Designing a minibinder for a cyanobacterial PEP-CTERM protein

The binder covers an exposed strand edge and the surrounding strands and loops of its target, a PEP-CTERM protein-sorting domain-containing protein from Cyanophyceae. This surface mixes aromatic, polar and charged side chains, and the 64-residue binder meets it with two helices and a long tail containing a short strand. All structures here are predictions, and every verdict on binding is computed from them rather than measured.

Target sequence: MLKNLASVSTLVIPFLFFPTQAQASVALQSFTGGSLFTDVNGTNMTVGWSFTANDNLSVTSLGLWDETPADPLAQTHQVGLWSSTGTLLGSATIQTNSPLTGSFRYAAIAPVALTSGLTYFLGSEISNPFSDQYTSSASSIVTAPEITFLGAARNNSAGGFSFPSITTSVNGRFGPNFQFQVVSASVPEPTSTLGLLALGTLGAASTLKRKLKP

Starting binder sequence: DLEAEFRKMSLLEQNRALEKAIREGNAEAVAILQAVGLEKAEAHGLIGAEPDSDPNEVPIDADV

A model of the two together, with the target as the first chain:
Amino acid sequence: MLKNLASVSTLVIPFLFFPTQAQASVALQSFTGGSLFTDVNGTNMTVGWSFTANDNLSVTSLGLWDETPADPLAQTHQVGLWSSTGTLLGSATIQTNSPLTGSFRYAAIAPVALTSGLTYFLGSEISNPFSDQYTSSASSIVTAPEITFLGAARNNSAGGFSFPSITTSVNGRFGPNFQFQVVSASVPEPTSTLGLLALGTLGAASTLKRKLKP
Amino acid sequence: DLEAEFRKMSLLEQNRALEKAIREGNAEAVAILQAVGLEKAEAHGLIGAEPDSDPNEVPIDADV
């Protein structure tokens, strides 16, 4: 009688419904002041900002500021995340009605690992003159503690969607954003979610014993 | 006259009208607003006016 309860209940339940899955954090949490900008000539360029990661992070979505979130964006935009050497690590197309979190619209990406201490670049393509706006020269910003803001970034006009290697120290260009999780806890491995699930089914008992409340 | 109406708008109002025209698929209004907006930005010296800005970046909330 009691033996059957032990053999069944121990194996399955806590791993499949881990309530400890961290909610994604937002990298750029707020900014105040600044001016609204757009591209007047329709030659398309990439604008954004650079930062240092203060932890090992898994980037799970890329976002774009919507200045008027009650309305859809006028156009779709590509948003990207680059290494400091100009390698594109991840990108997404933000749709005109992509889901809002705060004043940013997000699209999920295949997770991108960021390494503590390294510098990365965010950029969003601005497609046409007087299209969707971005803010620059903000008077103040707040980032997640895992993110150290470095400066505004851009490429040149007619550069299209490409590495925004030109930087200044001003607070901008706020268009692009991202959501992330910190990798240092019991969070799934960013390189293989499938491999982690396979390991989880075989090692669930030992891992779950460590993760059980009280 | 559609062009005359758009020319009376501020740069910010022109940008709002352009967003609406794009969403509505109004190609005529889009073409006119792009031309009028560029002309206003040029006339007021707004294109490339800030240090380290790209020549195409324009502060659309300028009081013009």

Each mutant carries one or two replacements in the binder and is compared with the reference, the best design up to that point.

Problem: Binder Gly37, in helix 3, only grazes target Phe130, while Glu50, in a binder loop, rests against target Phe37. What do Gly37→Met and Glu50→Gly do together?

Solution: The pair is expected to enhance affinity, and this mutant becomes the reference. Met37 lies against target Phe130, and although Gly50 hardly reaches target Phe37, binder Pro51 now meets that ring. Better cover for the aromatic side chains may explain the gain, but neither replacement can be credited alone.

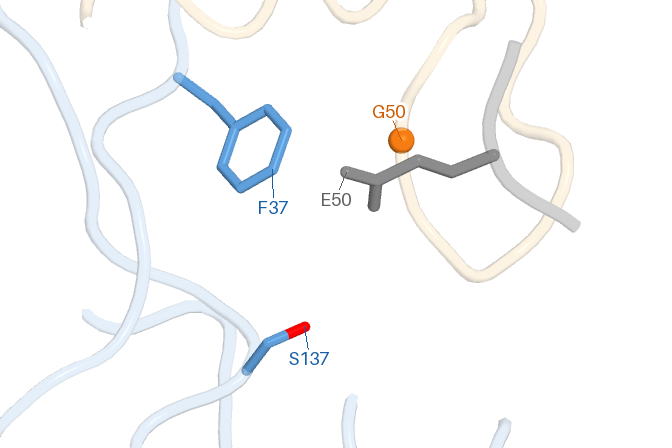
Glu50→Gly near target Phe37 and Ser137, with the old side chain in gray, the new residue in orange and target residues in blue. Dashes in these pictures mark polar contacts in a single prediction; the description keeps to bonds found in a majority of the models.

Problem: In binder helix 2, Leu18 touches target Phe130. How does Leu18→Met fare?

Solution: It is predicted to be harmless but no help, so leucine stays. Methionine reaches target Pro129 as well as Phe130, and either hydrophobic side chain seems adequate.

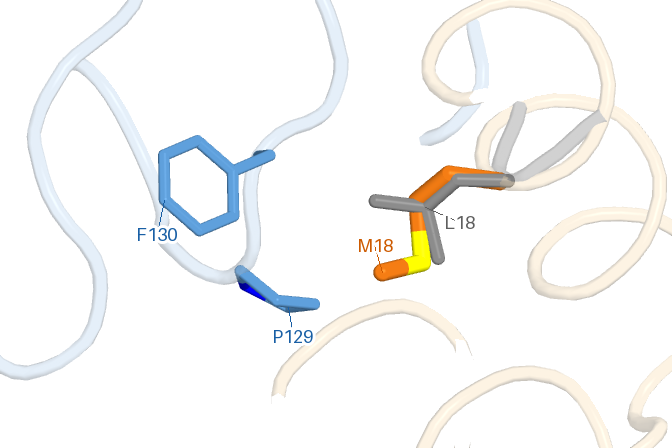
Leu18→Met beside target Pro129 and Phe130.

Problem: Binder Glu19, in helix 2, touches target Ala74, hydrogen-bonds to Gln133 and sits near Asp132. What follows from Glu19→Gln?

Solution: The replacement is computed to be favorable and is carried forward. Glutamine keeps both contacts and adds a hydrogen bond to target Asp132. The neutral amide probably helps by turning a repulsion between two acids into an attraction, with little change in shape.

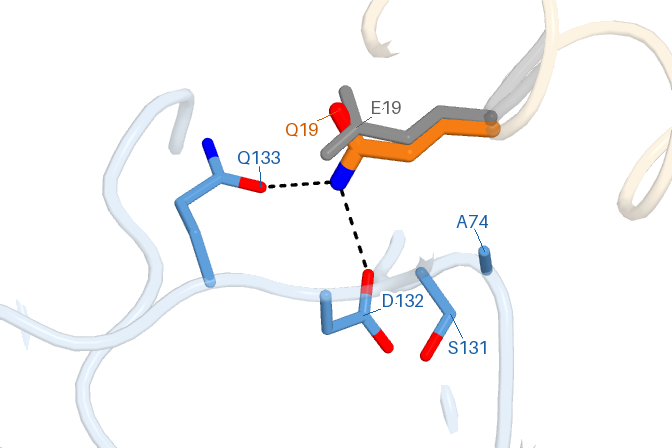
Glu19→Gln among target Ala74, Ser131, Asp132 and Gln133.

Problem: Binder Ile22, in helix 2, meets target Ala74, and binder Gln34, in helix 3, hydrogen-bonds to the backbone of target Pro129. What happens with Ile22→Val plus Gln34→Thr?

Solution: Expected affinity is about the same, and the reference stands. Valine still meets Ala74, while threonine touches Pro129 without the hydrogen bond, suggesting that this bond is dispensable, at least in this combination.

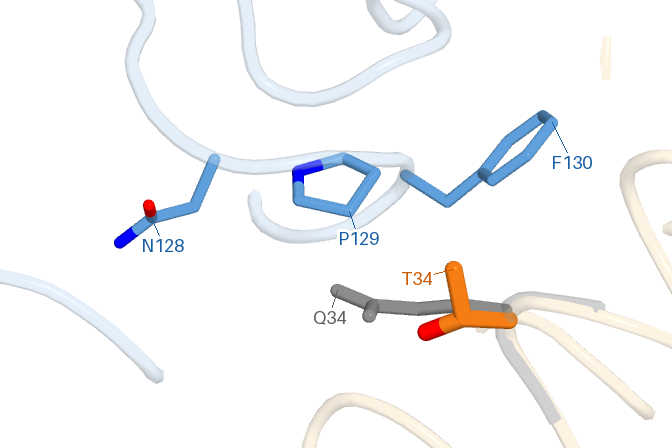
Gln34→Thr near target Asn128, Pro129 and Phe130.

Problem: Binder Met37 lies against target Phe130. What is the effect of Met37→Tyr?

Solution: It is expected to reduce affinity, so methionine remains. Tyrosine keeps the contact, reaches target Val40 and hydrogen-bonds to Thr38, but binder Val58 loses touch with Phe130. The rigid ring may disturb neighboring packing that flexible methionine accommodates.

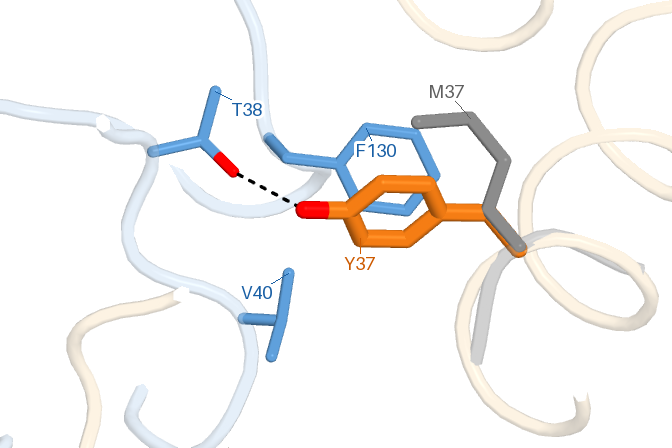
Met37→Tyr with target Thr38, Val40 and Phe130.

Problem: Glu57, in the binder's strand, lies against and hydrogen-bonds to target Tyr134, and forms a salt bridge with target Arg173. What does Glu57→Pro do?

Solution: This mutant is computed to be unfavorable and is set aside. Proline touches target Phe37 and Tyr134 but makes neither polar link, which is the likely cost.

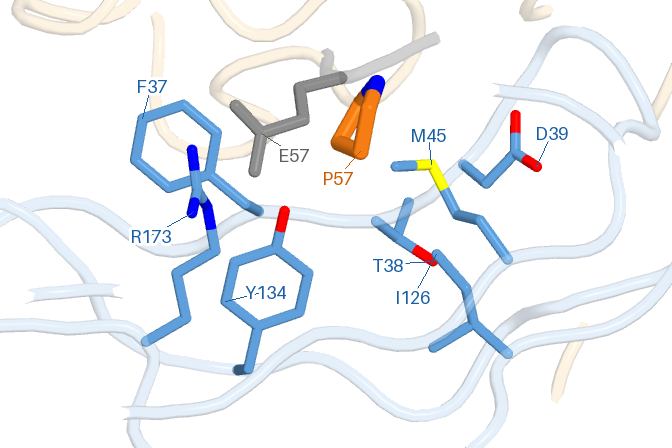
Glu57→Pro near target Phe37, Tyr134 and Arg173.

Problem: Binder Gln34 hydrogen-bonds to the backbone of target Pro129. How does Gln34→Arg compare?

Solution: The change is computed to be neutral, and glutamine stays. Arginine bonds to the backbones of both target Pro129 and Phe130, so hydrogen bonds from this position appear to count for little.

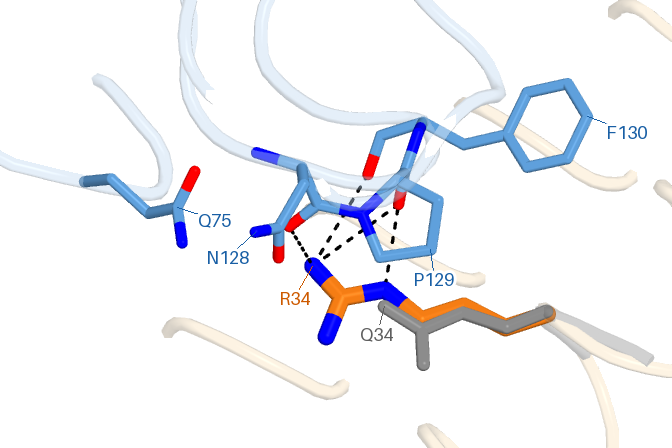
Gln34→Arg beside target Gln75, Pro129 and Phe130.

Problem: Leu38, in binder helix 3, contacts target Val40 and Phe130. What comes of Leu38→Phe?

Solution: Predicted affinity hardly moves, leaving the reference as it is. Phenylalanine keeps only the Val40 contact, and its larger hydrophobic surface may make up the difference.

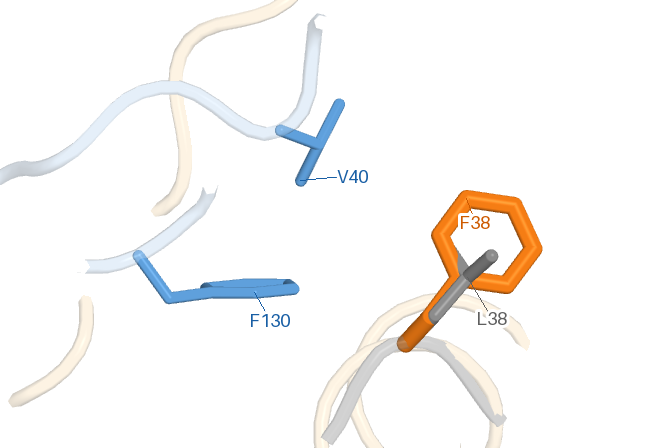
Leu38→Phe with target Val40 and Phe130.

Problem: Binder loop residue Asp54 touches target Met45 and Arg154 and hydrogen-bonds to Ser157. What about Asp54→Glu?

Solution: It is predicted to be harmless, with no gain to carry forward. Glutamate preserves these contacts and adds a salt bridge to Arg154. Either acid probably benefits from the nearby positive charge.

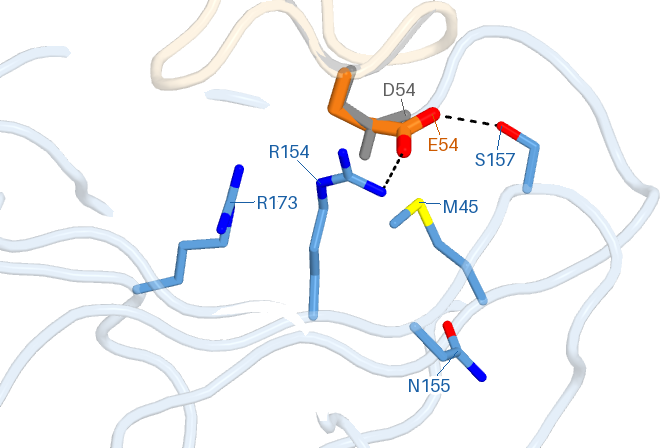
Asp54→Glu near target Met45, Arg154 and Ser157.

Problem: Pro59, in the binder's strand, rests on target Phe37. How does Pro59→Arg fare?

Solution: Arginine is predicted to be helpful and joins the reference. It spans target Ser35 and Phe37, while in the preceding binder loop Asp52 gains a hydrogen bond to target Thr168 and Asp54 a salt bridge to target Arg154. Arginine makes no salt bridge itself, so its reach may matter more than its charge.

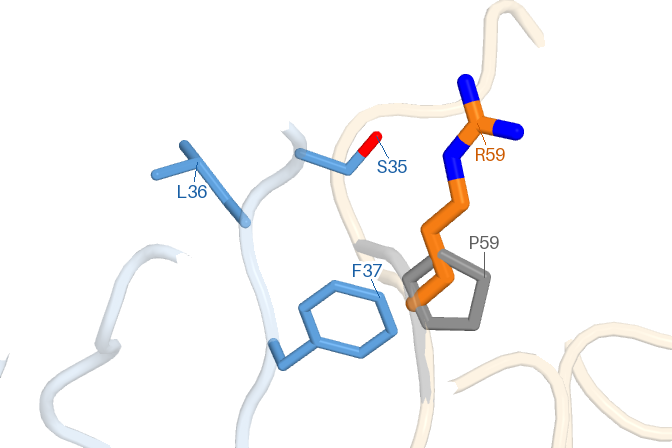
Pro59→Arg alongside target Ser35, Leu36 and Phe37.

Problem: Binder strand residue Val58 pairs its backbone with target Thr38 and nestles among target Thr38, Val40 and Phe130. What does Val58→Ile do?

Solution: It is expected to reduce affinity, and valine is kept. Isoleucine has the same contacts, so they do not explain the result. The space may simply be too tight for another carbon.

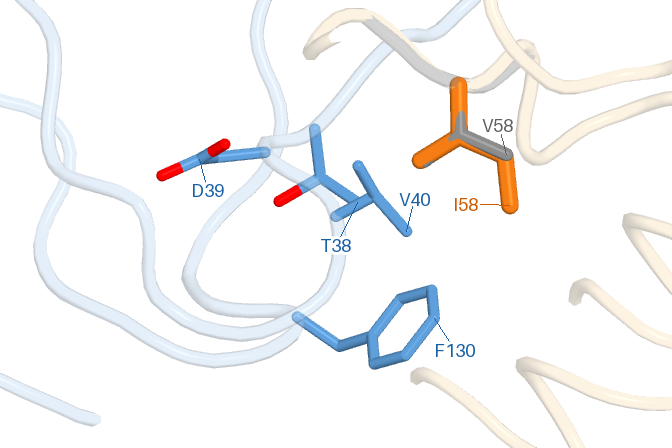
Val58→Ile among target Thr38, Val40 and Phe130.

Problem: Asp52, in the binder loop, forms salt bridges with target Arg154 and Arg173 and hydrogen-bonds to Thr168. What happens with Asp52→Tyr?

Solution: This replacement is predicted to be very harmful and is dropped. Tyrosine lies against target Thr168 and Val170, with all three polar links gone. Nonpolar contact apparently cannot substitute for a negative charge between two arginines.

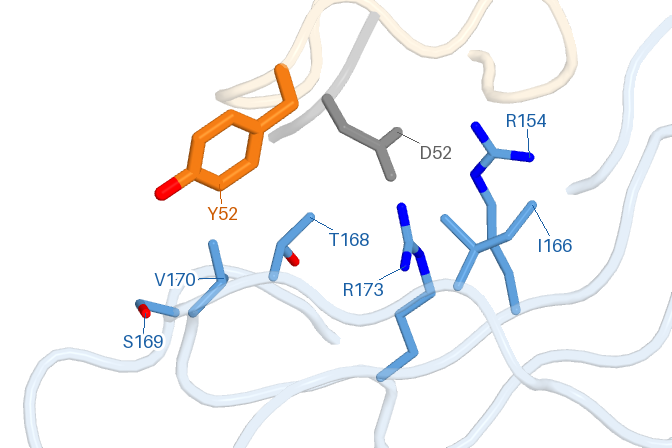
Asp52→Tyr near target Arg154, Thr168, Val170 and Arg173.

Problem: Binder loop residue Asn56 pairs its backbone with target Val40, hydrogen-bonds to target Asn41 and Thr43, and touches Met45 and Ser157. What is the effect of Asn56→Trp?

Solution: The mutant is computed to be unfavorable, so asparagine stays. Tryptophan keeps the backbone pairing, contacts target Val40 and Asn41, and bonds to Ser157. Losing the hydrogen bonds to Asn41 and Thr43 probably outweighs what the large ring adds.

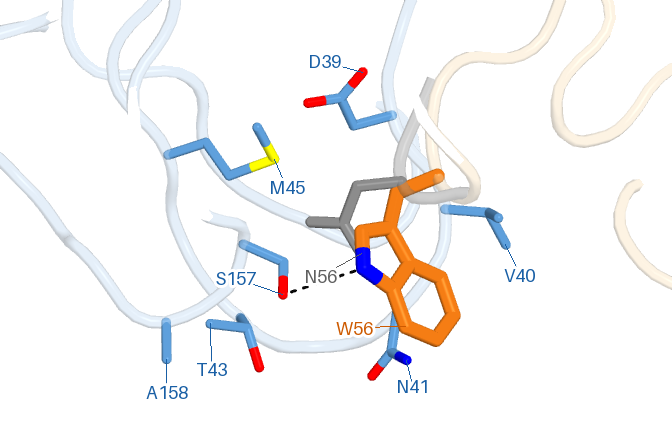
Asn56→Trp with target Val40, Asn41, Thr43 and Ser157.

Problem: The amide of binder Asn56 links target Asn41 and Thr43. How does Asn56→Ser compare?

Solution: Serine is expected to reduce affinity and is not adopted. It retains the backbone pairing and bonds to target Asp39, but misses Asn41 and Thr43. That a larger and a smaller residue both lose these bonds and both fall short suggests a specific fit for asparagine.

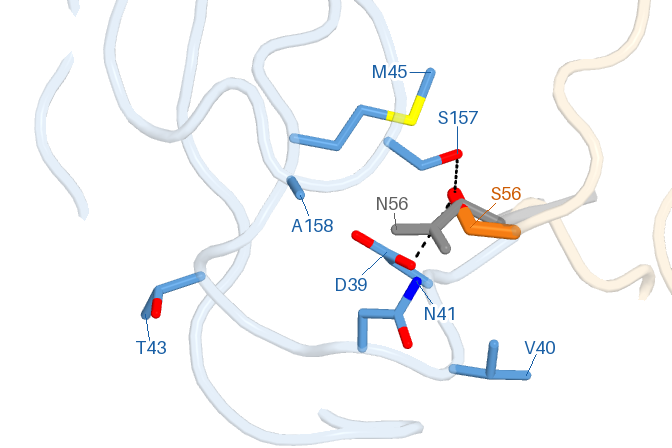
Asn56→Ser with target Asp39, Val40, Asn41 and Thr43.

Problem: Binder Arg59 stretches across target Ser35 and Phe37. What follows from Arg59→Ala?

Solution: The shortening is predicted to be harmful, and arginine remains. Alanine touches only Phe37, as proline does, which supports the idea that reach matters here.

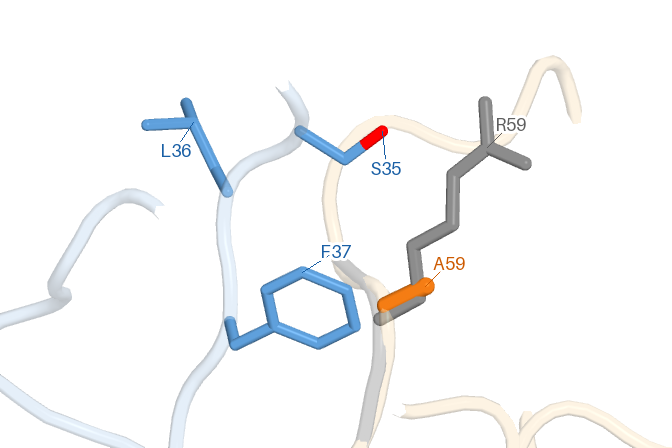
Arg59→Ala beside target Ser35, Leu36 and Phe37.

Problem: Starting again from binder Arg59 on target Ser35 and Phe37, what does Arg59→Asn do?

Solution: It is computed to be unfavorable, leaving the reference unchanged. Asparagine also touches only Phe37, and binder Asp52 loses its links to target Arg154 and Thr168. A polar side chain without the length seems insufficient.

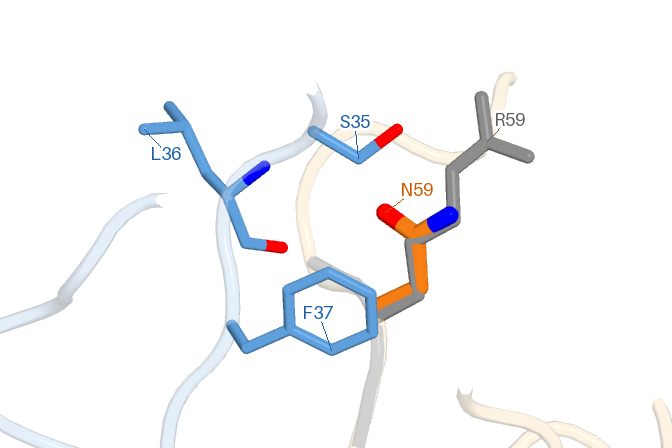
Arg59→Asn beside target Ser35, Leu36 and Phe37.

Problem: Gly50, in the binder loop, scarcely brushes target Phe37. What comes of Gly50→Asn?

Solution: The replacement is expected to reduce affinity, so glycine is retained. Asparagine settles against Phe37, but binder Pro51 loses contact with target Val170 and binder Asp52 no longer lies against target Arg154. Glycine may permit a loop shape that serves these neighbors better.

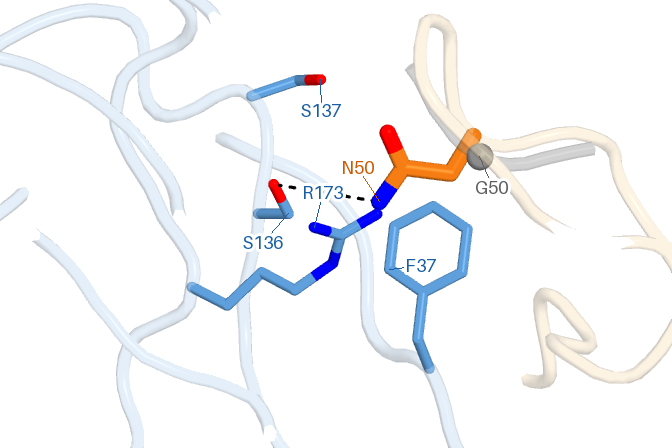
Gly50→Asn near target Phe37, Ser136, Ser137 and Arg173.

Problem: Arg16, in binder helix 2, forms a salt bridge with target Glu67 and touches Thr68. How does Arg16→Asp fare?

Solution: The charge reversal is computed to be strongly unfavorable, and arginine stays. Aspartate puts a negative charge beside target Glu67, and binder Gln19 loses its bond to target Asp132. Trading attraction for repulsion is the likely main cause.

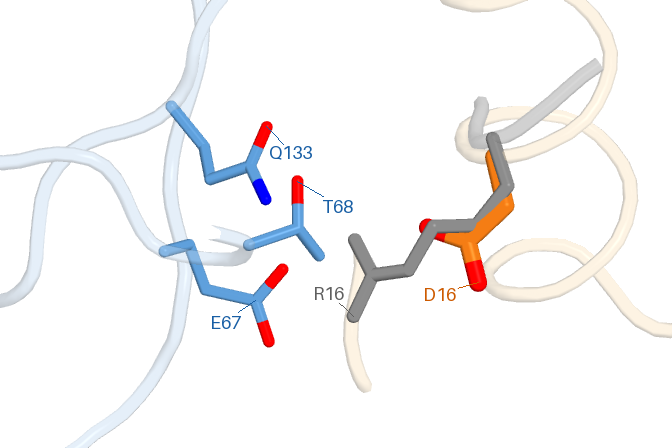
Arg16→Asp near target Glu67, Thr68 and Gln133.

The best design overall carries Glu19→Gln, Gly37→Met, Glu50→Gly and Pro59→Arg. It is predicted to bind far better than the starting design, and its interface is modelled with confidence.

Final binder sequence: DLEAEFRKMSLLEQNRALQKAIREGNAEAVAILQAVMLEKAEAHGLIGAGPDSDPNEVRIDADV

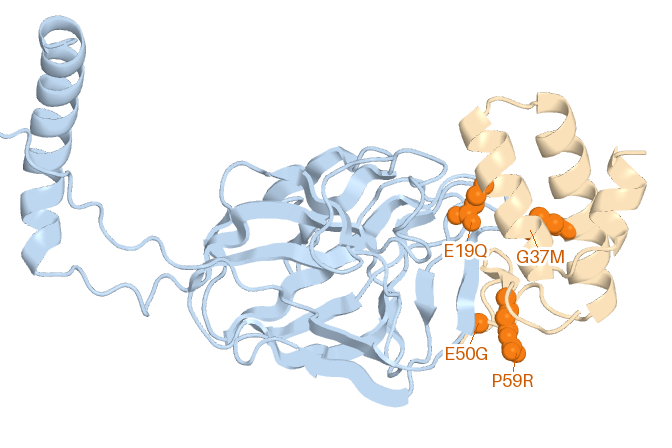
The final complex, with the target in pale blue, the binder in pale orange and side chains that differ from the start as orange spheres.

The predictions favor, above all, a binder that matches this target's local charges. Binder position 16 calls for a positive side chain facing target Glu67, and position 52 for an acid between target Arg154 and Arg173. Either acid serves at binder position 54, while a neutral amide is preferred at 19, beside target Asp132.

They also favor a tail whose backbone pairs with target Leu36, Thr38 and Val40. In and around that stretch, the preferred binder residues are a flexible glycine at 50, a hydrogen-bonding asparagine at 56, an acidic glutamate at 57, a compact valine at 58 and a long arginine at 59. Hydrophobic side chains at binder positions 18, 37 and 38 surround target Phe130, with some latitude at 18 and 38, as there is at 22 and 34.

The changes to avoid, by these predictions, are placing like charges together, giving up the polar links of binder positions 52, 56 and 57, shortening 59, and adding bulk beyond methionine at 37 or valine at 58. An extra contact alone is no assurance of higher predicted affinity.